The target was the TnpV protein from Lacrimispora, possibly a single domain of it: MMDKEMIQTVLTEEKREYYTDPDSGLRCFDENELTYVEEPESGIFYPNIVMEESEQSLSKWGMMRLNYIKDHKNVLWSELTLTMKLYQHCLDVQEEALEMHQQLLEKRIEPYRHLQSEDYFTYLQTLNNMINQVDEIVANELIYV

The starting binder was an antibody Fv, with each chain numbered sequentially: VH: EVQLVESGGGLIQPGGSLRLSCAASGFTLSGKFMSWVRQAPGKGLEWVSVIITEGDIEYADSVKGRFTISRDNSKNTLYLQMSSLRAEDTAVYYCARERHYAFHYWGQGTMVTVSS VL: DIQMTQSPFTLSASVGDRVTITCRASQSIGDNLNWYQQKPGKAPKLLIYAASKLQSGVPSRFSGSESGTDFTLTISSLQPEDFATYYCQQQTLFTSTFGQGTKVEIK

A model of the two together, with the target as the first chain:
């Protein structure tokens, strides 16, 4: 049972169509070309692709890019679909978004690191504000283009 | 297929101004960490400036206040506006794209000579 | 900030020689060190990033290693196209610092 997968499942659960797998009896849902299977004791859903899970899984940024292209970039959507490169494109954008987010957040929080020991509550508020600002910047720079 | 092409170099007198351009192709500049790096004749490499977004720009101390980095995403072009030029600014100027804390892509460079 | 001291400044070698170039950081930088090759009249080319990761398209005779704040670029068997100047580089959140370079010359 992994803490990161637990958090992801809890945050994304509410709007899914669940079904029971007839072979295993476990609760499942399908999203983004992946099947997620409930671990019975925790209630956490894990993706049913183990061998290449980390390399080929779309997360937040990749999913946001996929949805944006689908809804707003019909020509690009068609080109990537016909050339069988849609998933790889979204994985590439996801990697760039994660890299940008990490580096930009590190830069922006640096002036406030002293608050971590001096006023921890203010530090957390500042950090949350910076995360939200960097989220918006990354989306506008890499996702909504 | 990624290409960076610098232009705008030339001979300029001390105190003058010059704008360098870097045209990018094979990728979009938006969201990319773009730098200028220079090299004086016979000398080593010196980082000059980086732009991430218009709100996130850094300069080397040697050029701070005199150089301005910018980009035009609609033209996919990076710029370096240089002013109050000095003899020690004489160098080949490269644009470079950073990935994973390293300069993975470089242009061919454009020569700036500051001389009377 | 962080200073990068590269040695030797000049190195004479023959084709087939094992070549070692070192770079020392003035403080701990983890694996945040890159190596570039530059030939006369050309732009630098990334060889090694994250101290030891070989860039795509770079021959396997190039390798990088680290020990504390000392970093080493090794060319296991020097080839004619390897005569060039080599730079180490570290990247901070705010600045980038290059070593002074090592020119590898034909003996």
């Amino acid at each position: 049972m992994m803490d990161k997968e637990m958090i992801q499942t809890v945050l994304t659960e509410e709007k899914r169509e669940y079904y029971t797998d007839p072979d295993s009896g476990l609760r499942c849902f399908d999203e983004n070309e992946l099947t997620y299977v409930e671990e019975p004791e925790s209630g956490i859903f894990y993706p049913n692709i183990v061998m290449e899970e980390s390399e080929q899984s779309l997360s937040k940024w990749g999913m946001m890019r996929l949805n944006y292209i689908k809804d707003h970039k019909n020509v690009l959507w068609s080109e990537l679909t016909l050339t069988m490169k849609l998933y790889q494109h979204c994985l590439d954008v996801q990697e760039e978004a994660l890299e940008m987010h990490q580096q930009l957040l590190e830069k922006r929080i640096e002036p406030y690191r002293h608050l971590q020991s001096e006023d921890y509550f203010t530090y957390l508020q500042t950090l949350n504000n910076m995360i939200n600002q960097v989220d918006e910047i990354v989306a506008n720079e890499l996702i909504y283009v | 297929e990624v290409q960076l092409v610098e232009s705008g170099g030339g001979l300029i007198q001390p105190g003058g101004s010059l704008r360098l351009s870097c045209a990018a192709s094979g990728f979009t500049l938006s969201g990319k960490f773009m730098s200028w790096v220079r090299q004086a004749p016979g000398k080593g490499l010196e980082w000059v400036s980086v732009i991430i977004t218009e709100g996130d720009i850094e300069y080397a101390d040697s050029v701070k206040g005199r150089f301005t980095i910018s980009r035009d995403n609609s033209k996919n072009t990076l710029y370096l506006q240089m002013s109050s030029l000095r003899a020690e600014d004489t160098a080949v100027y490269y644009c470079a794209r950073e990935r994973h804390y390293a300069f993975h892509y470089w242009g061919q460079g454009t020569m700036v000579t500051v001389s009377s | 900030d962080i200073q990068m001291t590269q040695s030797p400044f000049t190195l004479s070698a023959s084709v087939g020689d094992r070549v070692t170039i070192t770079c020392r950081a003035s403080q701990s930088i983890g694996d945040n060190l890159n190596w570039y090759q530059q030939k006369p009249g050309k732009a630098p080319k990334l060889l090694i990033y994250a101290a030891s990761k070989l860039q795509s398209g770079v021959p396997s005779r190039f390798s990088g290693s680290e020990s504390g704040t000392d970093f080493t670029l090794t060319i296991s068997s020097l080839q004619p196209e390897d005569f060039a100047t080599y730079y180490c580089q570290q990247q901070t959140l705010f600045t980038s610092t290059f070593g002074q370079g090592t020119k590898v010359e034909i003996k």

The site was helical. Target Glu95, Glu96, Glu99, Glu106, Glu110 and Glu141 supplied negative charge, Lys107 and Arg108 formed a positive patch, and Met100, Gln103 and Leu104 offered uncharged surface. All structures and outcomes here were computed by a predictive model, and none was tested experimentally.

Round 1 introduced heavy-chain R99N, and the predicted effect was strongly negative. Arg99, in CDR-H3, had formed salt bridges with target Glu95 and Glu99. The short, neutral asparagine only grazed Glu99, and heavy-chain Ile52 also lost contact with target Leu104. This acidic patch seemed to call for a long, positive side chain.

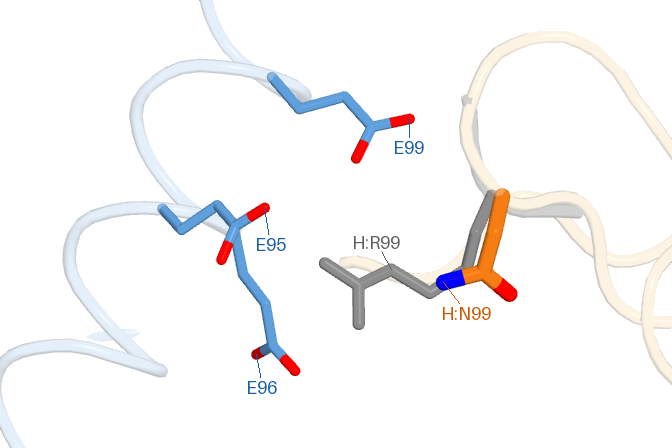
Heavy-chain R99N near target Glu95, Glu96 and Glu99, with the old side chain in gray, the new one in orange and target residues in blue. Dashes in these pictures mark polar contacts in a single prediction; the description keeps to bonds found in a majority of the models.

In round 2, heavy-chain G31M had a large negative predicted effect. Gly31, in CDR-H1, had hydrogen-bonded through its backbone to target Glu141, and with methionine the complex could not be modelled reliably. A backbone lying so close to the target may have left little room for a side chain.

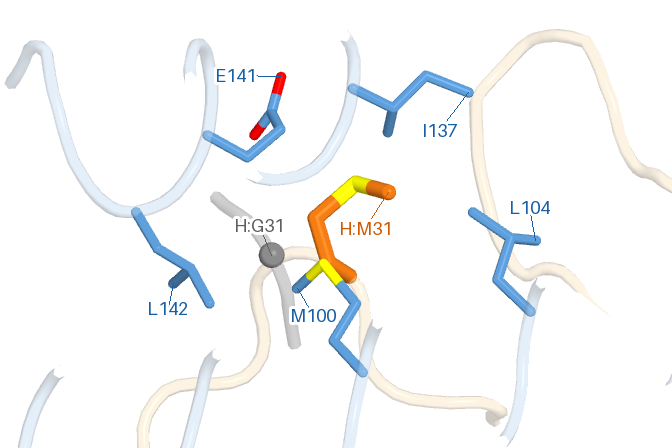
Heavy-chain G31M beside target Met100, Leu104, Ile137, Glu141 and Leu142.

Heavy-chain D56G followed in round 3, with a sharply negative predicted effect. Asp56, in CDR-H2, had rested against target Leu104 and formed a salt bridge with Arg108. Glycine could supply neither interaction, which may explain why no dependable binding arrangement emerged.

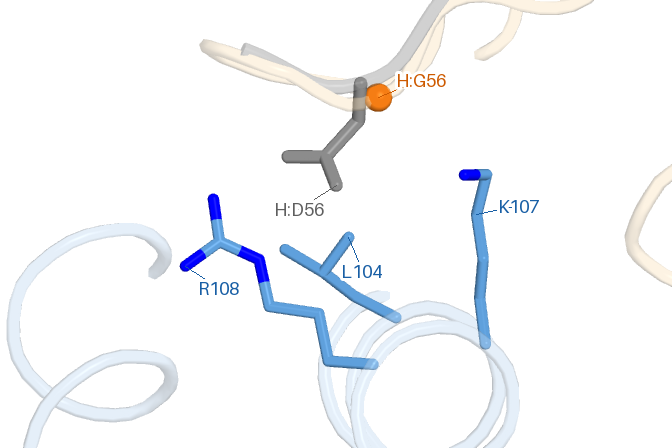
Heavy-chain D56G, laid onto the earlier design's pose, with target Leu104, Lys107 and Arg108.

Round 4 paired heavy-chain S30G with light-chain L93N. The predicted effect was positive, and both mutations were carried forward. In CDR-H1, Ser30 had hydrogen-bonded to target Glu141, including its backbone, whereas glycine only brushed Glu141 and Leu142. In CDR-L3, Leu93 had leaned on target Glu106, whereas asparagine lay at the fringe of Glu110. These thinner contacts did not explain the gain, and neither mutation could be credited alone.

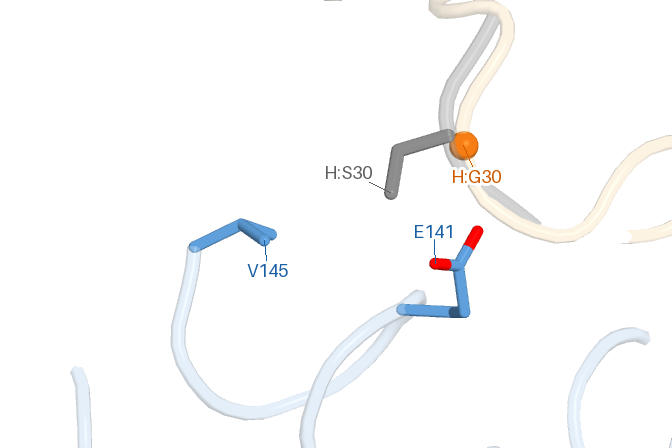
Heavy-chain S30G with target Glu141 and Val145.

For heavy-chain G30V and R97K in round 5, the predicted effect was strongly negative against the new best design so far. Gly30 had skimmed target Glu141 and Leu142, and Arg97, in CDR-H3, had formed a salt bridge with Glu96. The variant could not be placed with confidence. Branched valine may have crowded the loop, or lysine may have lacked arginine's reach and geometry.

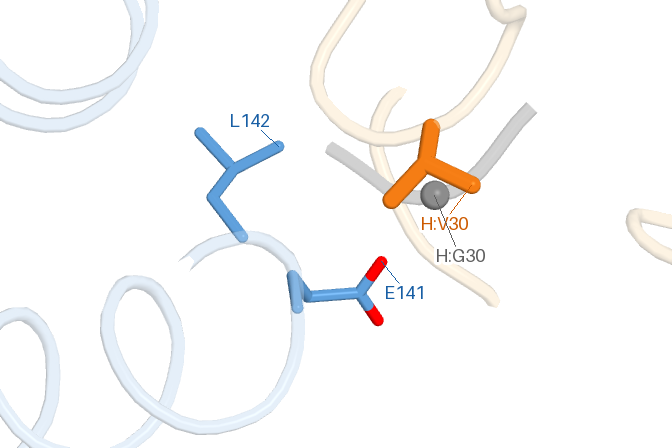
Heavy-chain G30V next to target Glu141 and Leu142.

Round 6 combined heavy-chain F33R and Y101R, and the predicted effect was negative. Phe33, in CDR-H1, had lain against target Met100 and Gln103, and arginine kept only Gln103. In CDR-H3, Tyr101 had contacted Gln103 and hydrogen-bonded to Glu106, while its replacement made just a salt bridge with Glu106. Heavy-chain Ile52 gained contact with Met100 and Gln103, and heavy-chain Arg99 lost its bridge to Glu99. This round alone could not apportion the cost.

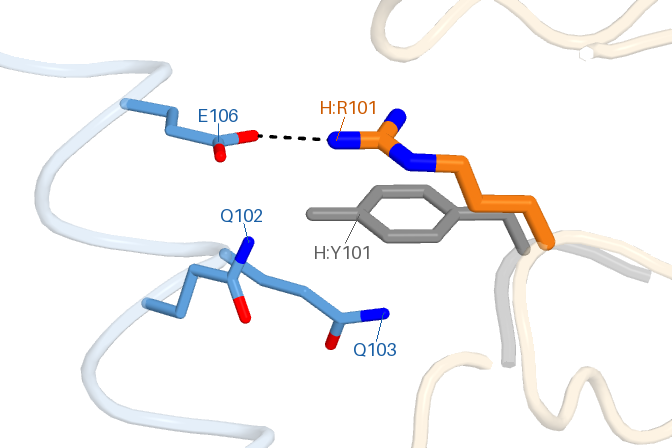
Heavy-chain Y101R with target Gln102, Gln103 and Glu106.

Heavy-chain G31I and I57T, in round 7, together had a large negative predicted effect. Gly31 had held target Glu141 through its backbone, while Ile57, in CDR-H2, had made no lasting contact. The model found no reliable placement. The resemblance to round 2 pointed to bulk at position 31, although threonine could have contributed.

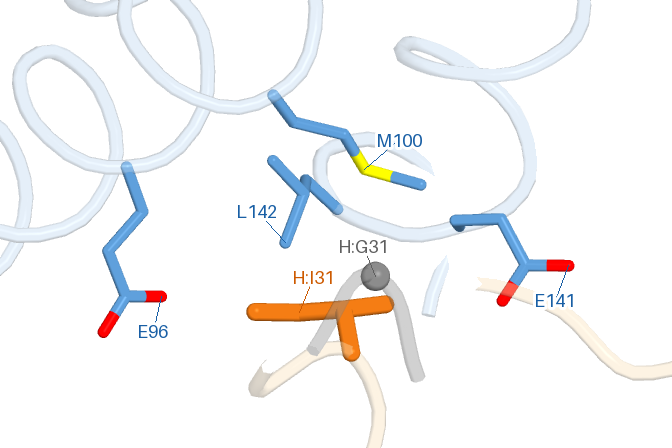
Heavy-chain G31I among target Glu96, Met100, Glu141 and Leu142.

The mutation in round 8 was heavy-chain R99L, and its predicted effect was negative. Arginine's salt bridges to target Glu95 and Glu99 disappeared, and leucine made no consistent contact. Like asparagine, it had no charge to offer the glutamates, which probably accounted for the setback.

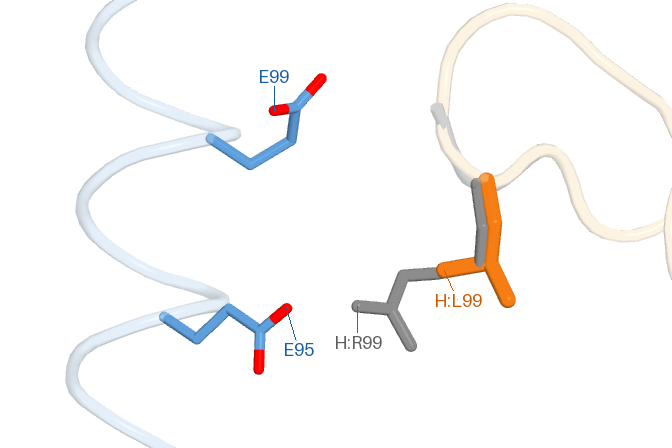
Heavy-chain R99L near target Glu95 and Glu99.

With heavy-chain F33S in round 9, the predicted effect was steeply negative. The ring had covered target Met100 and Gln103, whereas serine scarcely reached Gln103. A potentially repulsive approach of heavy-chain Glu54 to target Glu141 also vanished, but any relief seemed outweighed by the loss of hydrophobic bulk.

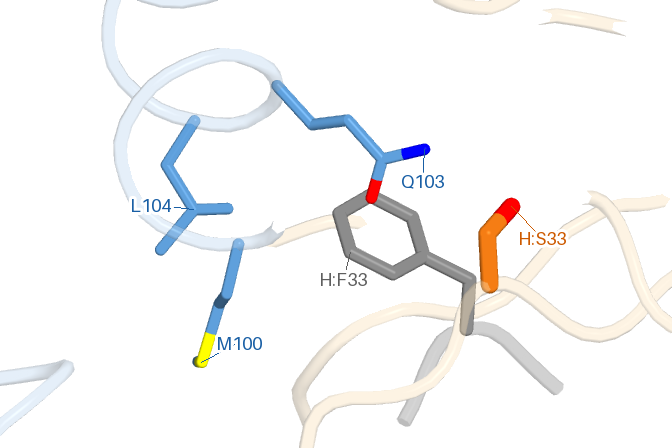
Heavy-chain F33S facing target Met100, Gln103 and Leu104.

Round 10 tried heavy-chain F33R with Y101I, for a strongly negative predicted effect. Phe33 had contacted target Met100 and Gln103, and Tyr101 had engaged Gln103 and Glu106. Without them, the modelled arrangement was unreliable. This pair fared worse than that of round 6, perhaps because isoleucine offered Glu106 neither a hydrogen bond nor a charge.

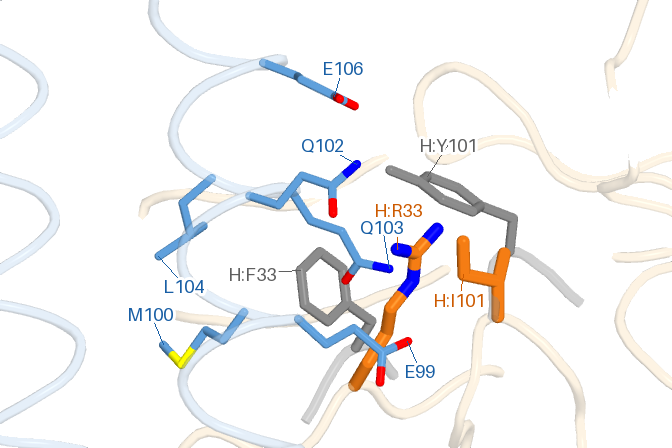
Heavy-chain F33R and Y101I with target Glu99, Met100, Gln102, Gln103, Leu104 and Glu106.

Round 11 tested heavy-chain F33R alone, and the predicted effect was negative. Arginine gave up phenylalanine's contact with target Met100 and only grazed Gln103, while heavy-chain Arg99 lost its bridge to Glu99. New contacts of heavy-chain Ile52 with Met100, light-chain Asn93 with Glu106 and light-chain Phe94 with Glu110 did not compensate. A charged group seemed ill suited to this uncharged surface.

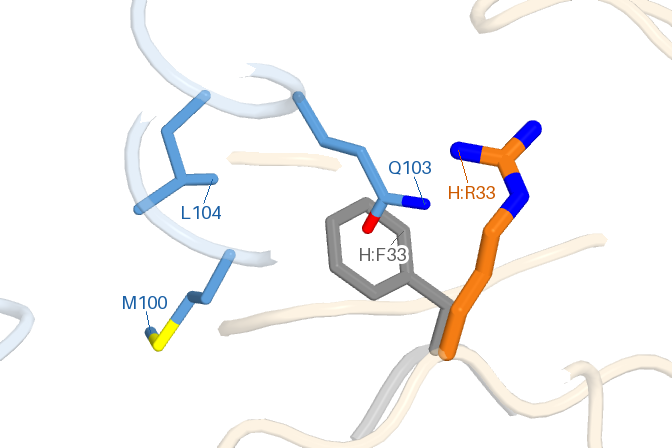
Heavy-chain F33R opposite target Met100, Gln103 and Leu104.

Heavy-chain F33L, in round 12, had a roughly neutral predicted effect and was not kept. Leucine also lost target Met100 and only brushed Gln103. Meanwhile heavy-chain Ile52 reached Met100, heavy-chain Glu98 hydrogen-bonded to Gln103, and light-chain Asn93 met Glu110. Its own contacts did not distinguish leucine from serine or arginine, so its hydrophobic bulk may have mattered by supporting the surrounding loops.

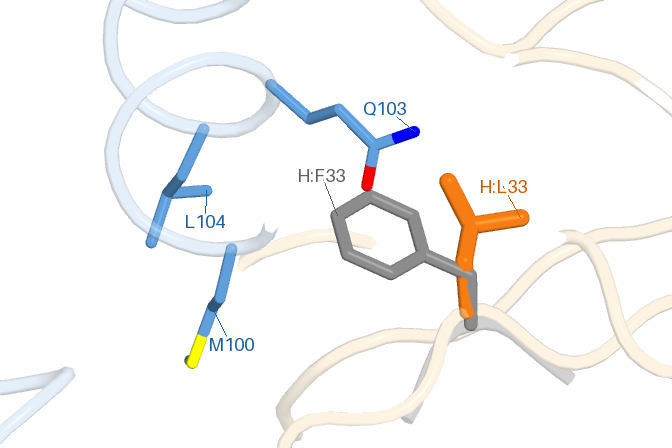
Heavy-chain F33L with target Met100, Gln103 and Leu104.

In round 13, the predicted effect of heavy-chain I57L was negligible, and isoleucine stayed. Neither side chain contacted the target consistently. Elsewhere in the heavy chain, Ile52 gained target Met100, Glu98 hydrogen-bonded to Gln103 but neared the like-charged Glu99, and Arg99 lost its bridge to Glu99. These shifts apparently balanced out or mattered little.

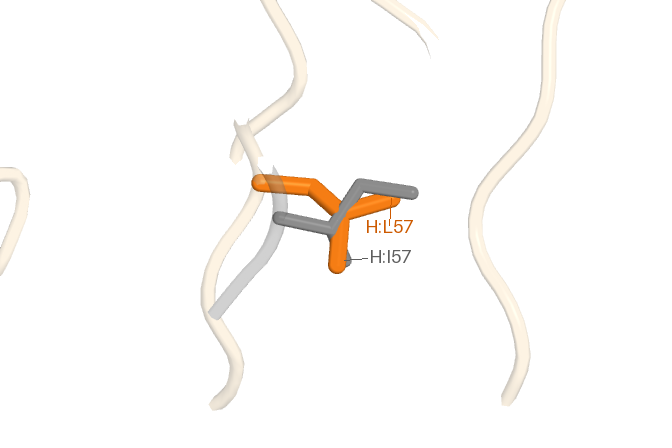
Heavy-chain I57L, with no target residue close enough to be drawn.

Round 14 made heavy-chain Y101R by itself. The predicted effect was positive, and the variant became the best design so far. Arginine preserved tyrosine's contact with target Gln103 and replaced the hydrogen bond to Glu106 with a salt bridge, plausibly the source of the gain. Heavy-chain Ile52 picked up Met100, light-chain Gln91 hydrogen-bonded to Gln103, and light-chain Asn93 settled against Lys107. Heavy-chain Arg99 and His100 both let go of target Glu99, suggesting that it was dispensable. Together with round 11, this implicated F33R in the setback of round 6.

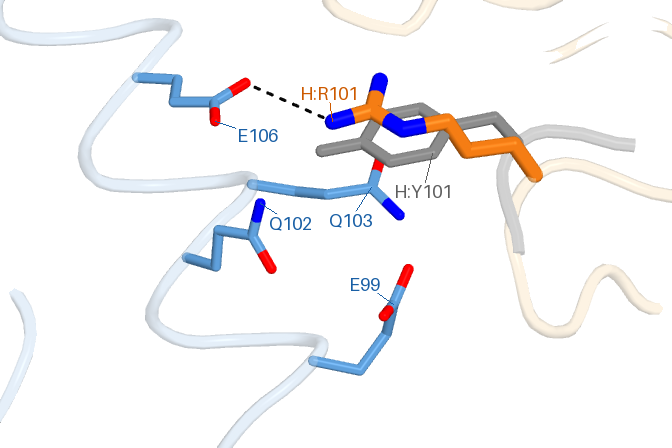
Heavy-chain Y101R with target Glu99, Gln102, Gln103 and Glu106.

For light-chain F94R in round 15, the predicted effect was about neutral, and the mutation was not adopted. Phe94, in CDR-L3, had by then been lying across target Gln103, Leu104 and Lys107. Arginine retained Lys107 but brought its positive charge close to that residue and Arg108, and heavy-chain Glu58 lost its packing against Lys107. The contacts did not explain why this was tolerated.

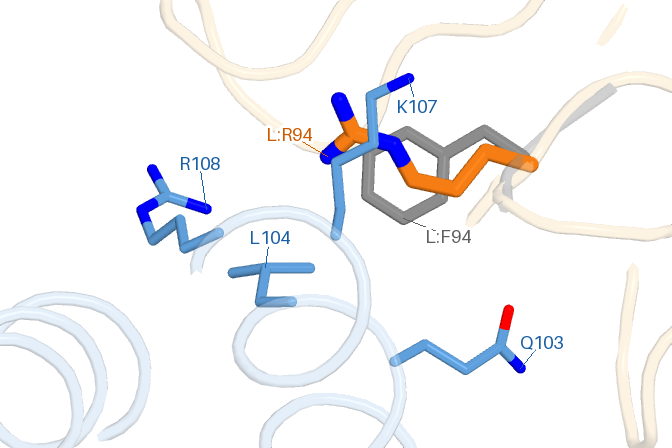
Light-chain F94R beside target Gln103, Leu104, Lys107 and Arg108.

Round 16 joined heavy-chain G31L and H100R, whose predicted effect was strongly negative. Gly31 had hydrogen-bonded to target Glu141, and His100, in CDR-H3, to Glu95. As with the other bulky residues at position 31, no trustworthy complex emerged. Crowding was again a likely cause, leaving the influence of arginine unknown.

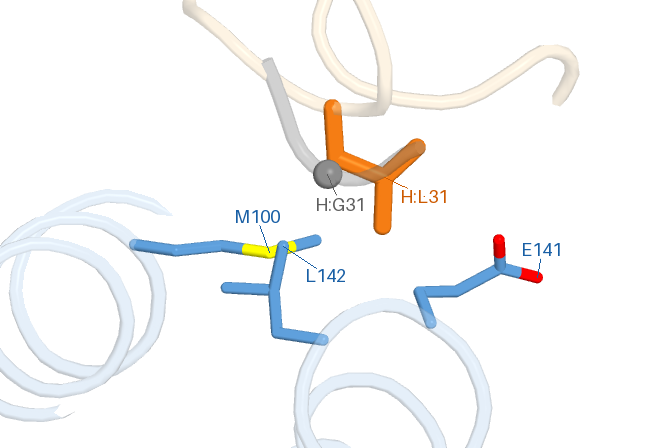
Heavy-chain G31L near target Met100, Glu141 and Leu142.

Heavy-chain G30A and R101T, in round 17, had a large negative predicted effect. Alanine rested against target Glu141, which glycine had only skimmed. Threonine, however, lost arginine's contact with Gln103 and its salt bridge to Glu106, and light-chain Gln91 and Asn93 came away from Gln103 and Lys107. The losses pointed toward position 101, though the mutations were not separated.

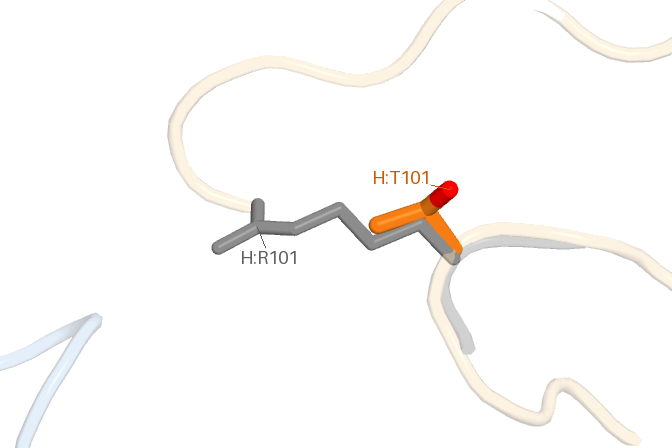
Heavy-chain R101T, with the old binder laid onto the new pose and no target residue close enough to be drawn.

The best design overall came from round 14 and carried heavy-chain S30G and Y101R with light-chain L93N. Its interface was modelled with confidence, and the combined predicted effect relative to the start was strongly positive.

Its sequence was: VH: EVQLVESGGGLIQPGGSLRLSCAASGFTLGGKFMSWVRQAPGKGLEWVSVIITEGDIEYADSVKGRFTISRDNSKNTLYLQMSSLRAEDTAVYYCARERHRAFHYWGQGTMVTVSS VL: DIQMTQSPFTLSASVGDRVTITCRASQSIGDNLNWYQQKPGKAPKLLIYAASKLQSGVPSRFSGSESGTDFTLTISSLQPEDFATYYCQQQTNFTSTFGQGTKVEIK

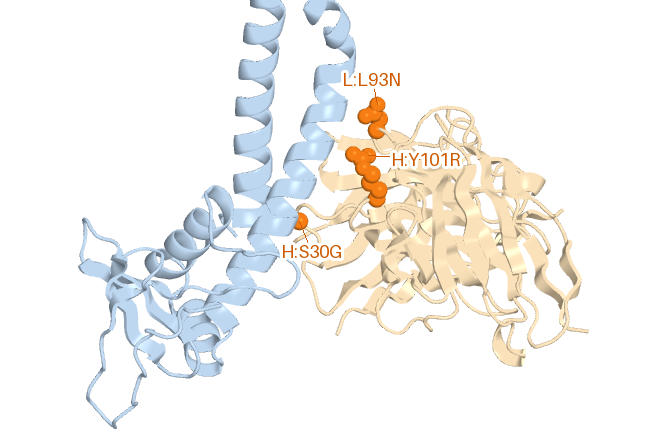
The final complex, with the target in pale blue, the binder in pale orange and side chains that differ from the start as orange spheres.

Overall, the predictions favored a binder that matched the target's charges around an uncharged center. In the heavy chain, they favored arginine at 99 facing target Glu95, arginine at 101 facing Glu106, and aspartate at 56 facing Arg108. Heavy-chain Arg97, Arg71 and Glu58 also paired with target Glu96, Glu141 and Lys107, respectively, though none was tested alone. Heavy-chain position 33, near target Met100 and Gln103, did best with a sizeable hydrophobic residue such as phenylalanine or leucine, and position 31 with glycine, whose backbone bonded to Glu141. Heavy-chain Gly30 and light-chain Asn93 were supported only as a pair, while heavy-chain 57 and light-chain 94 tolerated some change. The predictions argued against heavy-chain mutations that added bulk at 31, put a small polar or charged residue at 33, removed the charge at 56 or 99, or, less certainly, left 101 unable to engage target Glu106.